# Fitting a helical minibinder to the surface of PtsN

The site on PtsN, the PTS IIA-like nitrogen-regulatory protein of Pseudomonadota, mixes nonpolar side chains with arginines and stretches of glycine-rich loop. The chemical problem is to cover the greasy parts without taking water away from charges and backbone groups that get no partner in return.

The target sequence is: MTLEQLIGPEALAPALRASSKKQLLQELAARAADRFNLDAREVFEALMDRERLGPTAMGRGVAIPHARLKAAPRIMGYFARLEKGVDFDAADGAPVDLVFLLLAPEDAGADHLRALARVSRLLRDEGRCAKLRSTQDANALYAILVETLTTDAA

The starting binder, a helical design of 73 residues, is: SNLTPEQEFDALAEGNIVLDDLVERLRRVGAEREVEALLRGFEKLLKRDDGGLRRYLASGERATAEIERRARQ

Here is the predicted structure of the unmutated complex.
């Protein structure tokens, strides 16, 4: 599964503002629901249900909120770069400013887990995160997200 | 016992992937009490990064596989 299959160029928020974890999840749910023709309340509830199992903040300012949704027609990603870090209960105490939302159908099976693993590897790369933090241009952000890492460019 | 931030990132990513897989498998066979027990243990071990979480999830994998096997009989 490639990043282009997971996230489209218009599923980005280059300069999102939120003041709390709950407000951030609510704003992401609203934007994803609008983009994907889903029910915003249903998306928000699914994300909160998953968050109750344990924080989806990964550390170093990164969170990957994710949930399964019956109404989701496929696995879909939405990326947000926050203007200011938000407390997201990260184990390292770092506020979150890079968020990759992942929604999947309830019957996605292993594909949901592969997508989560793929996004985790993407955002593990500190160089990529630095590039994502360096711009608010949506086209640049998308190019950075889908960029094949230079070690594989040969 | 202390992990680097990079090692914590990797451990959380692996833990989330395994947890999500086990919850899905248990729910597929109606084992909701086992889901609740799994989640309580995961929550308690979430901020520990010394192999306790990995051992817990490995034990959870074995228990889940056994529950699935019995549900097929």
């Amino acid at each position: 599964m490639t990043l282009e299959q997971l996230i489209g160029p218009e599923a980005l928020a280059p300069a999102l503002r939120a003041s709390s974890k709950k407000q951030l999840l609510q704003e992401l749910a609203a934007r994803a629901a609008d983009r994907f023709n889903l029910d915003a309340r249903e998306v928000f509830e699914a994300l909160m249900d998953r968050e109750r199992l344990g924080p989806t903040a990964m550390g170093r300012g990164v969170a990957i909120p994710h949930a399964r949704l019956k109404a989701a027609p496929r696995i879909m990603g939405y990326f947000a770069r926050l203007e200011k870090g938000v407390d997201f209960d990260a184990a390292d105490g770092a506020p979150v400013d890079l968020v990759f939302l992942l929604l999947a159908p309830e019957d996605a099976g292993a594909d949901h887990l592969r997508a989560l693993a793929r996004v985790s590897r993407l955002l593990r790369d500190e160089g990529r995160c630095a590039k994502l933090r360096s711009t608010q241009d949506a086209n640049a952000l998308y190019a950075i997200l889908v960029e094949t890492l230079t070690t594989d460019a040969a | 016992s202390n992990l680097t931030p990079e090692q914590e990132f990797d451990a959380l990513a692996e833990g989330n992937i395994v947890l999500d897989d086990l919850v899905e498998r248990l729910r597929r066979v109606g084992a909701e009490r086992e889901v609740e027990a799994l989640l309580r243990g995961f929550e308690k071990l979430l901020k520990r990064d010394d192999g306790g979480l990995r051992r817990y999830l490995a034990s959870g994998e074995r228990a889940t596989a056994e529950i699935e096997r019995r549900a097929r009989q």

All structures and binding changes here are computed, and none is measured. Each variant makes one replacement in the binder and is compared with the parent sequence, meaning the best design up to that point.

## 1. A13Y

After A13Y, the predicted interface is plausibly less stable. Tyrosine puts a large ring in place of a methyl group on binder helix 1, but neither the starting design nor this variant can be placed reliably on the target, so no contact explains the loss. Alanine stays.

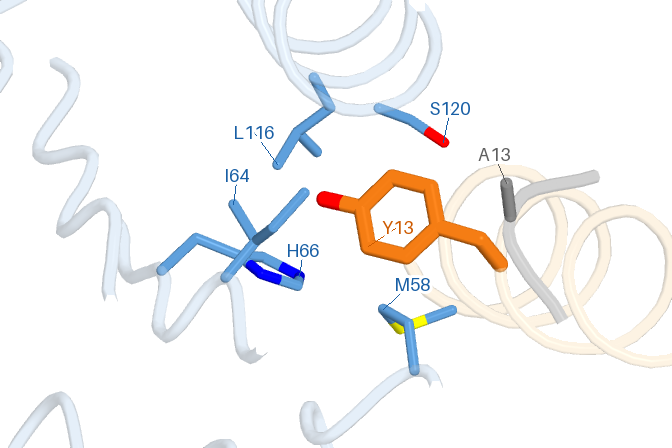
A13Y, with the old side chain in gray, the new one in orange, and target residues M58, I64, H66, L116 and S120 in blue. Only one of the repeated predictions is pictured each time, with dashes for its possible hydrogen bonds; the description keeps to bonds found in a majority of the models.

## 2. V18T

With V18T, the predicted affinity falls. Threonine keeps the branched shape of valine at this helix 1 position while trading a methyl for a hydroxyl. The binding geometry is again uncertain before and after, which leaves the cause open, and the parent sequence is unchanged.

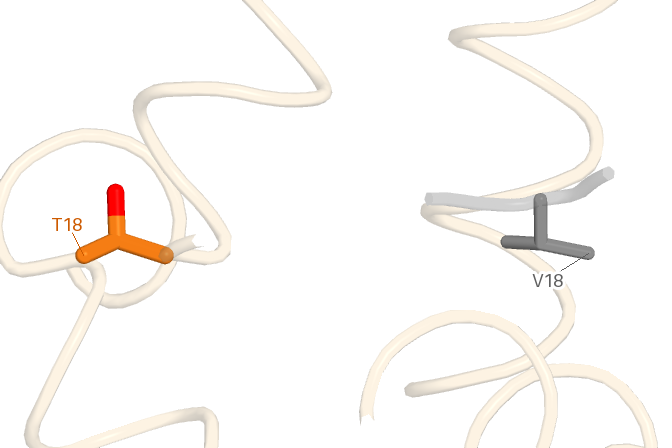
V18T, with the old binder laid onto the new pose and no target residue close enough to draw.

## 3. E43R

E43R makes the binder's modelled hold far tighter. Where the glutamate version has no dependable placement, R43 on helix 2 donates hydrogen bonds to the backbone of target R52 and L53. These residues end a target helix, where free carbonyls would plausibly welcome a guanidinium group and repel a carboxylate. This variant becomes the parent sequence.

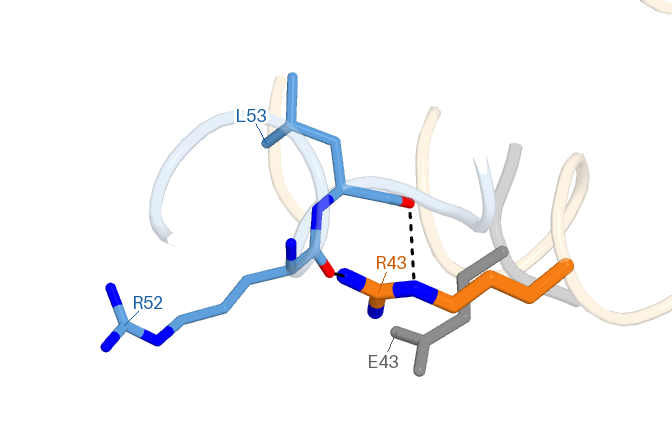
E43R with target residues R52 and L53.

## 4. A13E

What A13E does to predicted binding is reduce it sharply. In the parent sequence, A13 just brushes target M58 and S120; with glutamate, the complex no longer has a well-defined arrangement. Taken with the earlier tyrosine, this suggests little room for a larger side chain, and burying a charge may add to the cost. Alanine is retained.

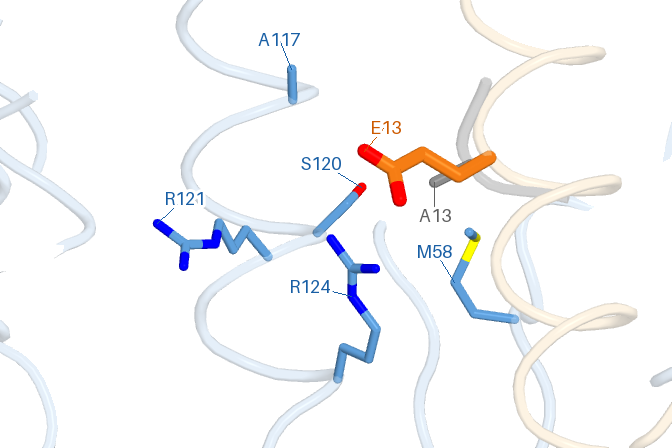
A13E with target residues M58, A117, S120, R121 and R124.

## 5. L12V

For L12V, the model gives greatly improved binding. Both side chains reach from helix 1 to target M58, so the contacts alone do not explain the gain. The shorter valine may let the helix settle more comfortably against the loop carrying that methionine. V12 joins R43 in the parent sequence.

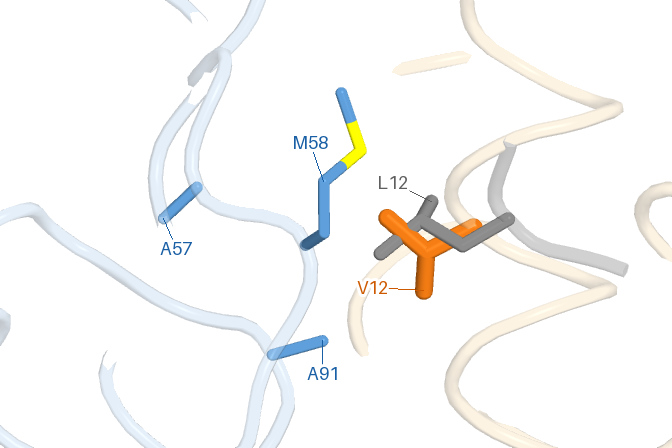
L12V with target residues A57, M58 and A91.

## 6. F9Q

The computed interface after F9Q is plausibly less stable. F9, on helix 1, lies against target M58, V62, S120, L123 and R124, spanning a loop and a helix. Glutamine meets only the loop, at M58, G59 and R60, and hydrogen-bonds to R60 and the G59 backbone. Those bonds apparently do not repay the lost nonpolar burial, and F9 stays.

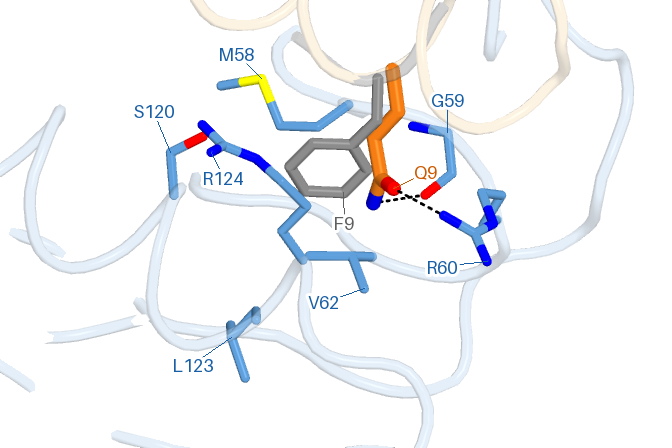
F9Q with target residues M58, G59, R60, V62, S120, L123 and R124.

## 7. L46M

With L46M, the expected affinity drops. L46 on helix 2 rests on target P55, whereas methionine gives up that contact and only grazes target A91. A branched leucine probably covers the proline ring better than a slender, flexible chain can. The parent sequence keeps leucine.

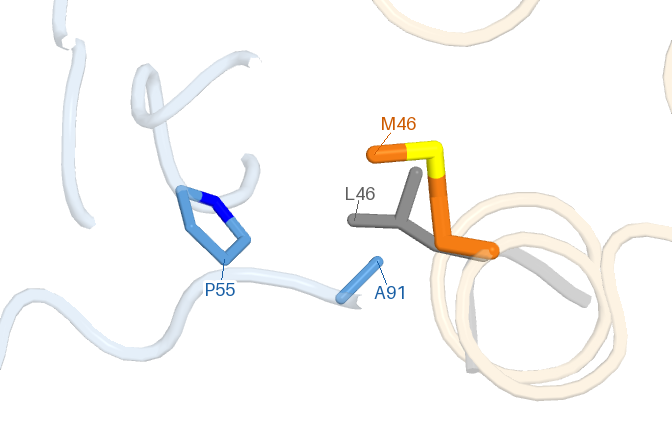
L46M with target residues P55 and A91.

## 8. V23F

V23F leaves the predicted hold far looser. Valine on helix 1 only skims target L53, and phenylalanine makes fuller contact with it. Elsewhere, binder F9 gains target R60, but binder N16 loses its packing against M58 and binder L46 comes off P55. The ring seems to improve its own contact by shifting the rest of the interface, and it is not carried forward.

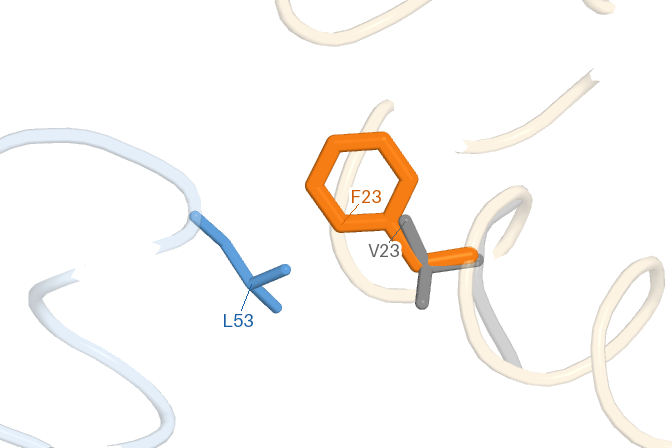
V23F with target residue L53.

## 9. F9V

Relative to the parent sequence, F9V greatly reduces computed binding. Valine reaches only target R60, abandoning the patch around M58, V62 and L123 that the ring covers. Binder A13 also closes onto target M58 while binder N16 loses it. Since glutamine and valine both fall short, this position appears to need size as well as nonpolar character. Phenylalanine remains.

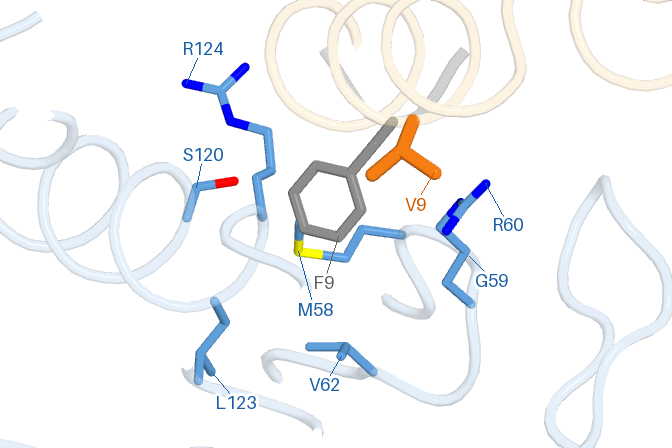
F9V with target residues M58, G59, R60, V62, S120, L123 and R124.

## 10. D50L

The model returns improved binding for D50L. Neither side chain at this helix 3 position makes a persistent contact with the target, so the interface offers no direct explanation. Leucine favors helices more than aspartate does and might steady the binder's own fold. L50 enters the parent sequence alongside V12 and R43.

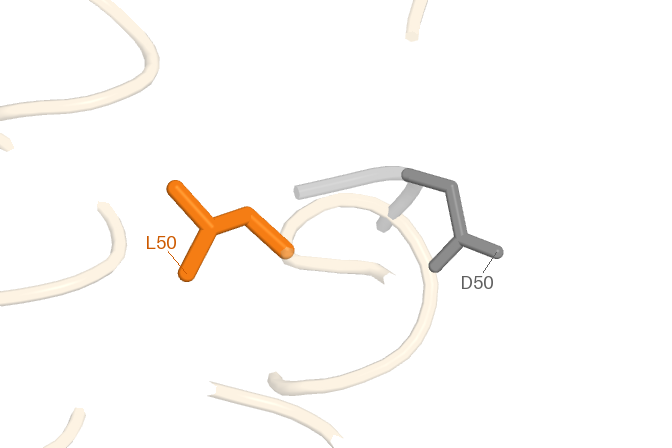
D50L, with the old binder superposed on the new pose and no target residue near enough to draw.

## 11. L19Q

After L19Q, the modelled interface is plausibly less stable. Both residues sit on helix 1 in glancing contact with target R50 and L53, so no lost partner accounts for the result. A polar amide may be less suited to the local packing, including packing within the binder. Leucine is kept.

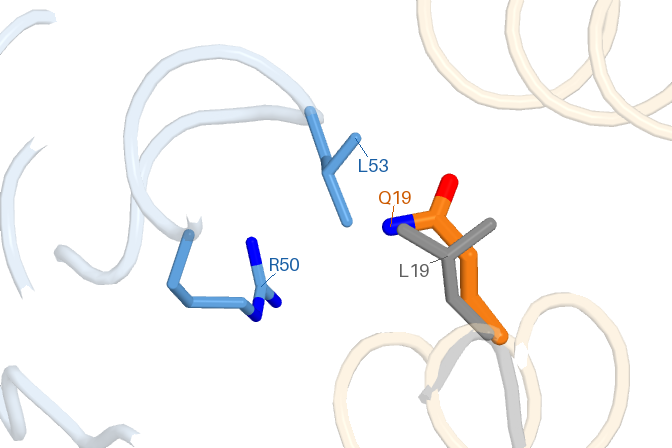
L19Q with target residues R50 and L53.

## 12. E6M

With E6M, the predicted affinity stays about where it was. Glutamate and methionine both lie against target R124 from the early part of helix 1, which suggests that this contact depends little on charge. The parent sequence retains E6.

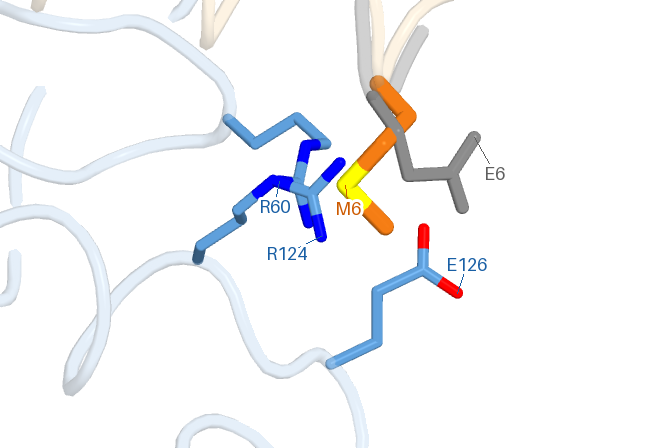
E6M with target residues R60, R124 and E126.

## 13. N16T

N16T makes the computed hold neither appreciably tighter nor looser. Asparagine on helix 1 hydrogen-bonds to target R50 and leans on M58, while threonine keeps only the methionine contact. The hydrogen bond may be worth little net, as is common when water competes for the same groups. N16 stays.

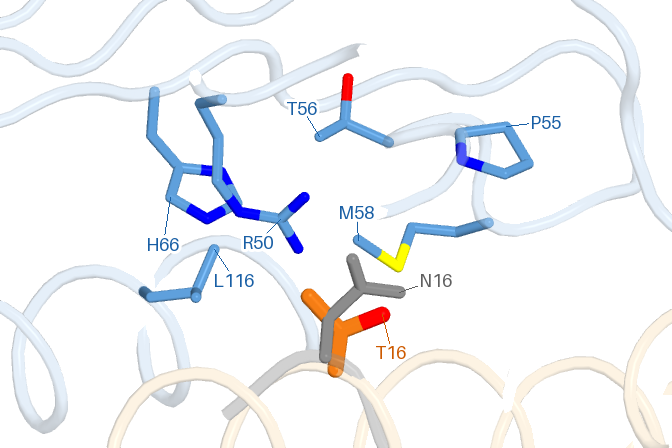
N16T with target residues R50, P55, T56, M58, H66 and L116.

## 14. D21N

D21N does essentially nothing to predicted binding. Acid and amide both meet target L113 from helix 1, so the negative charge seems dispensable here. Binder E6 also loses its contact with target R124, at no evident cost. The replacement is not adopted.

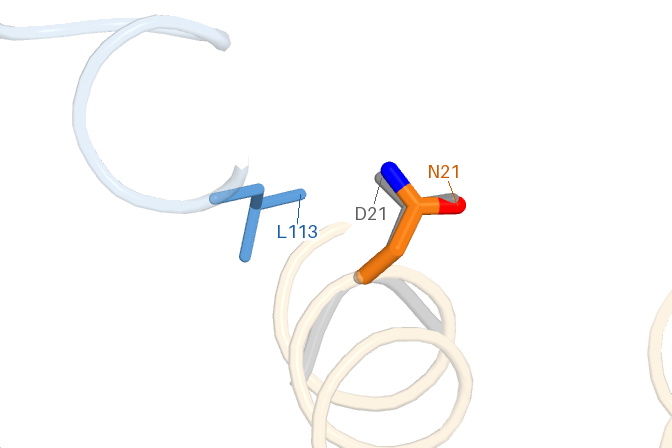
D21N with target residue L113.

## 15. K47I

For K47I, the model reports practically unaltered binding. Neither residue at this helix 2 position engages the target consistently. Contacts from binder E6 to target R124 and from binder F9 to target S120 drop away, apparently with little consequence. The parent sequence keeps lysine.

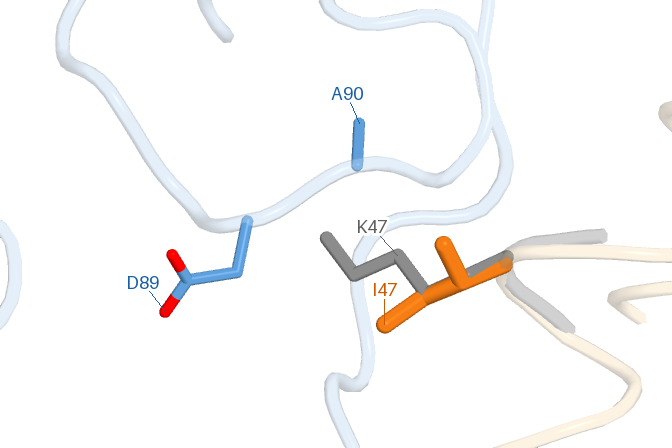
K47I with target residues D89 and A90.

## 16. V12R

The predicted interface after V12R is plausibly less stable. Arginine preserves valine's contact with target M58 and adds a hydrogen bond to its backbone. With both leucine and arginine ranking below valine, compactness seems to matter more here than an extra polar contact. Valine stays.

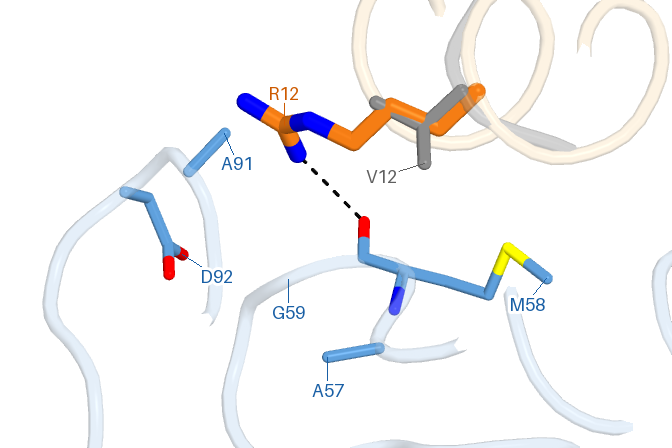
V12R with target residues A57, M58, G59, A91 and D92.

## The resulting design and the target's preferences

The best design combines L12V, E43R and D50L. It is predicted to bind far better than the starting design, through a confidently modelled interface.

Its sequence is: SNLTPEQEFDAVAEGNIVLDDLVERLRRVGAEREVEALLRGFRKLLKRDLGGLRRYLASGERATAEIERRARQ

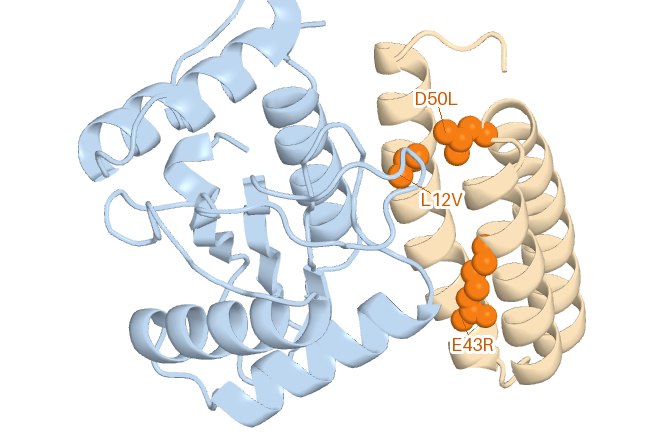
The final complex, with the target in pale blue, the binder in pale orange, and side chains that differ from the start as orange spheres.

The predictions favor a binder whose first helix covers the target's nonpolar surface with closely fitted side chains. That means a large aromatic ring at position 9, spanning target M58, V62 and L123, a compact valine at 12 against M58, and a small residue at 13. Binder I17 extends the packing to target L113, L116 and A117. Binder D10, D20 and E24 form salt bridges with target R124, R50 and R68 respectively, and D20 also hydrogen-bonds to target H66. No variant tests I17 or these acids, so their importance is inferred from the modelled structure alone.

On helix 2, the predictions favor arginine at 43, donating to the backbone of target R52 and L53, and leucine at 46 over target P55. They also prefer leucine at binder positions 19 and 50, for reasons the contacts leave unclear, and tolerate the replacements tried at 6, 16, 21 and 47.

They disfavor added bulk at binder positions 12, 13 and 23, loss of the ring at 9, and the polar replacements tried at 18 and 19. On this surface, a new hydrogen bond or a larger local contact is not expected to help if it comes at the expense of the surrounding fit.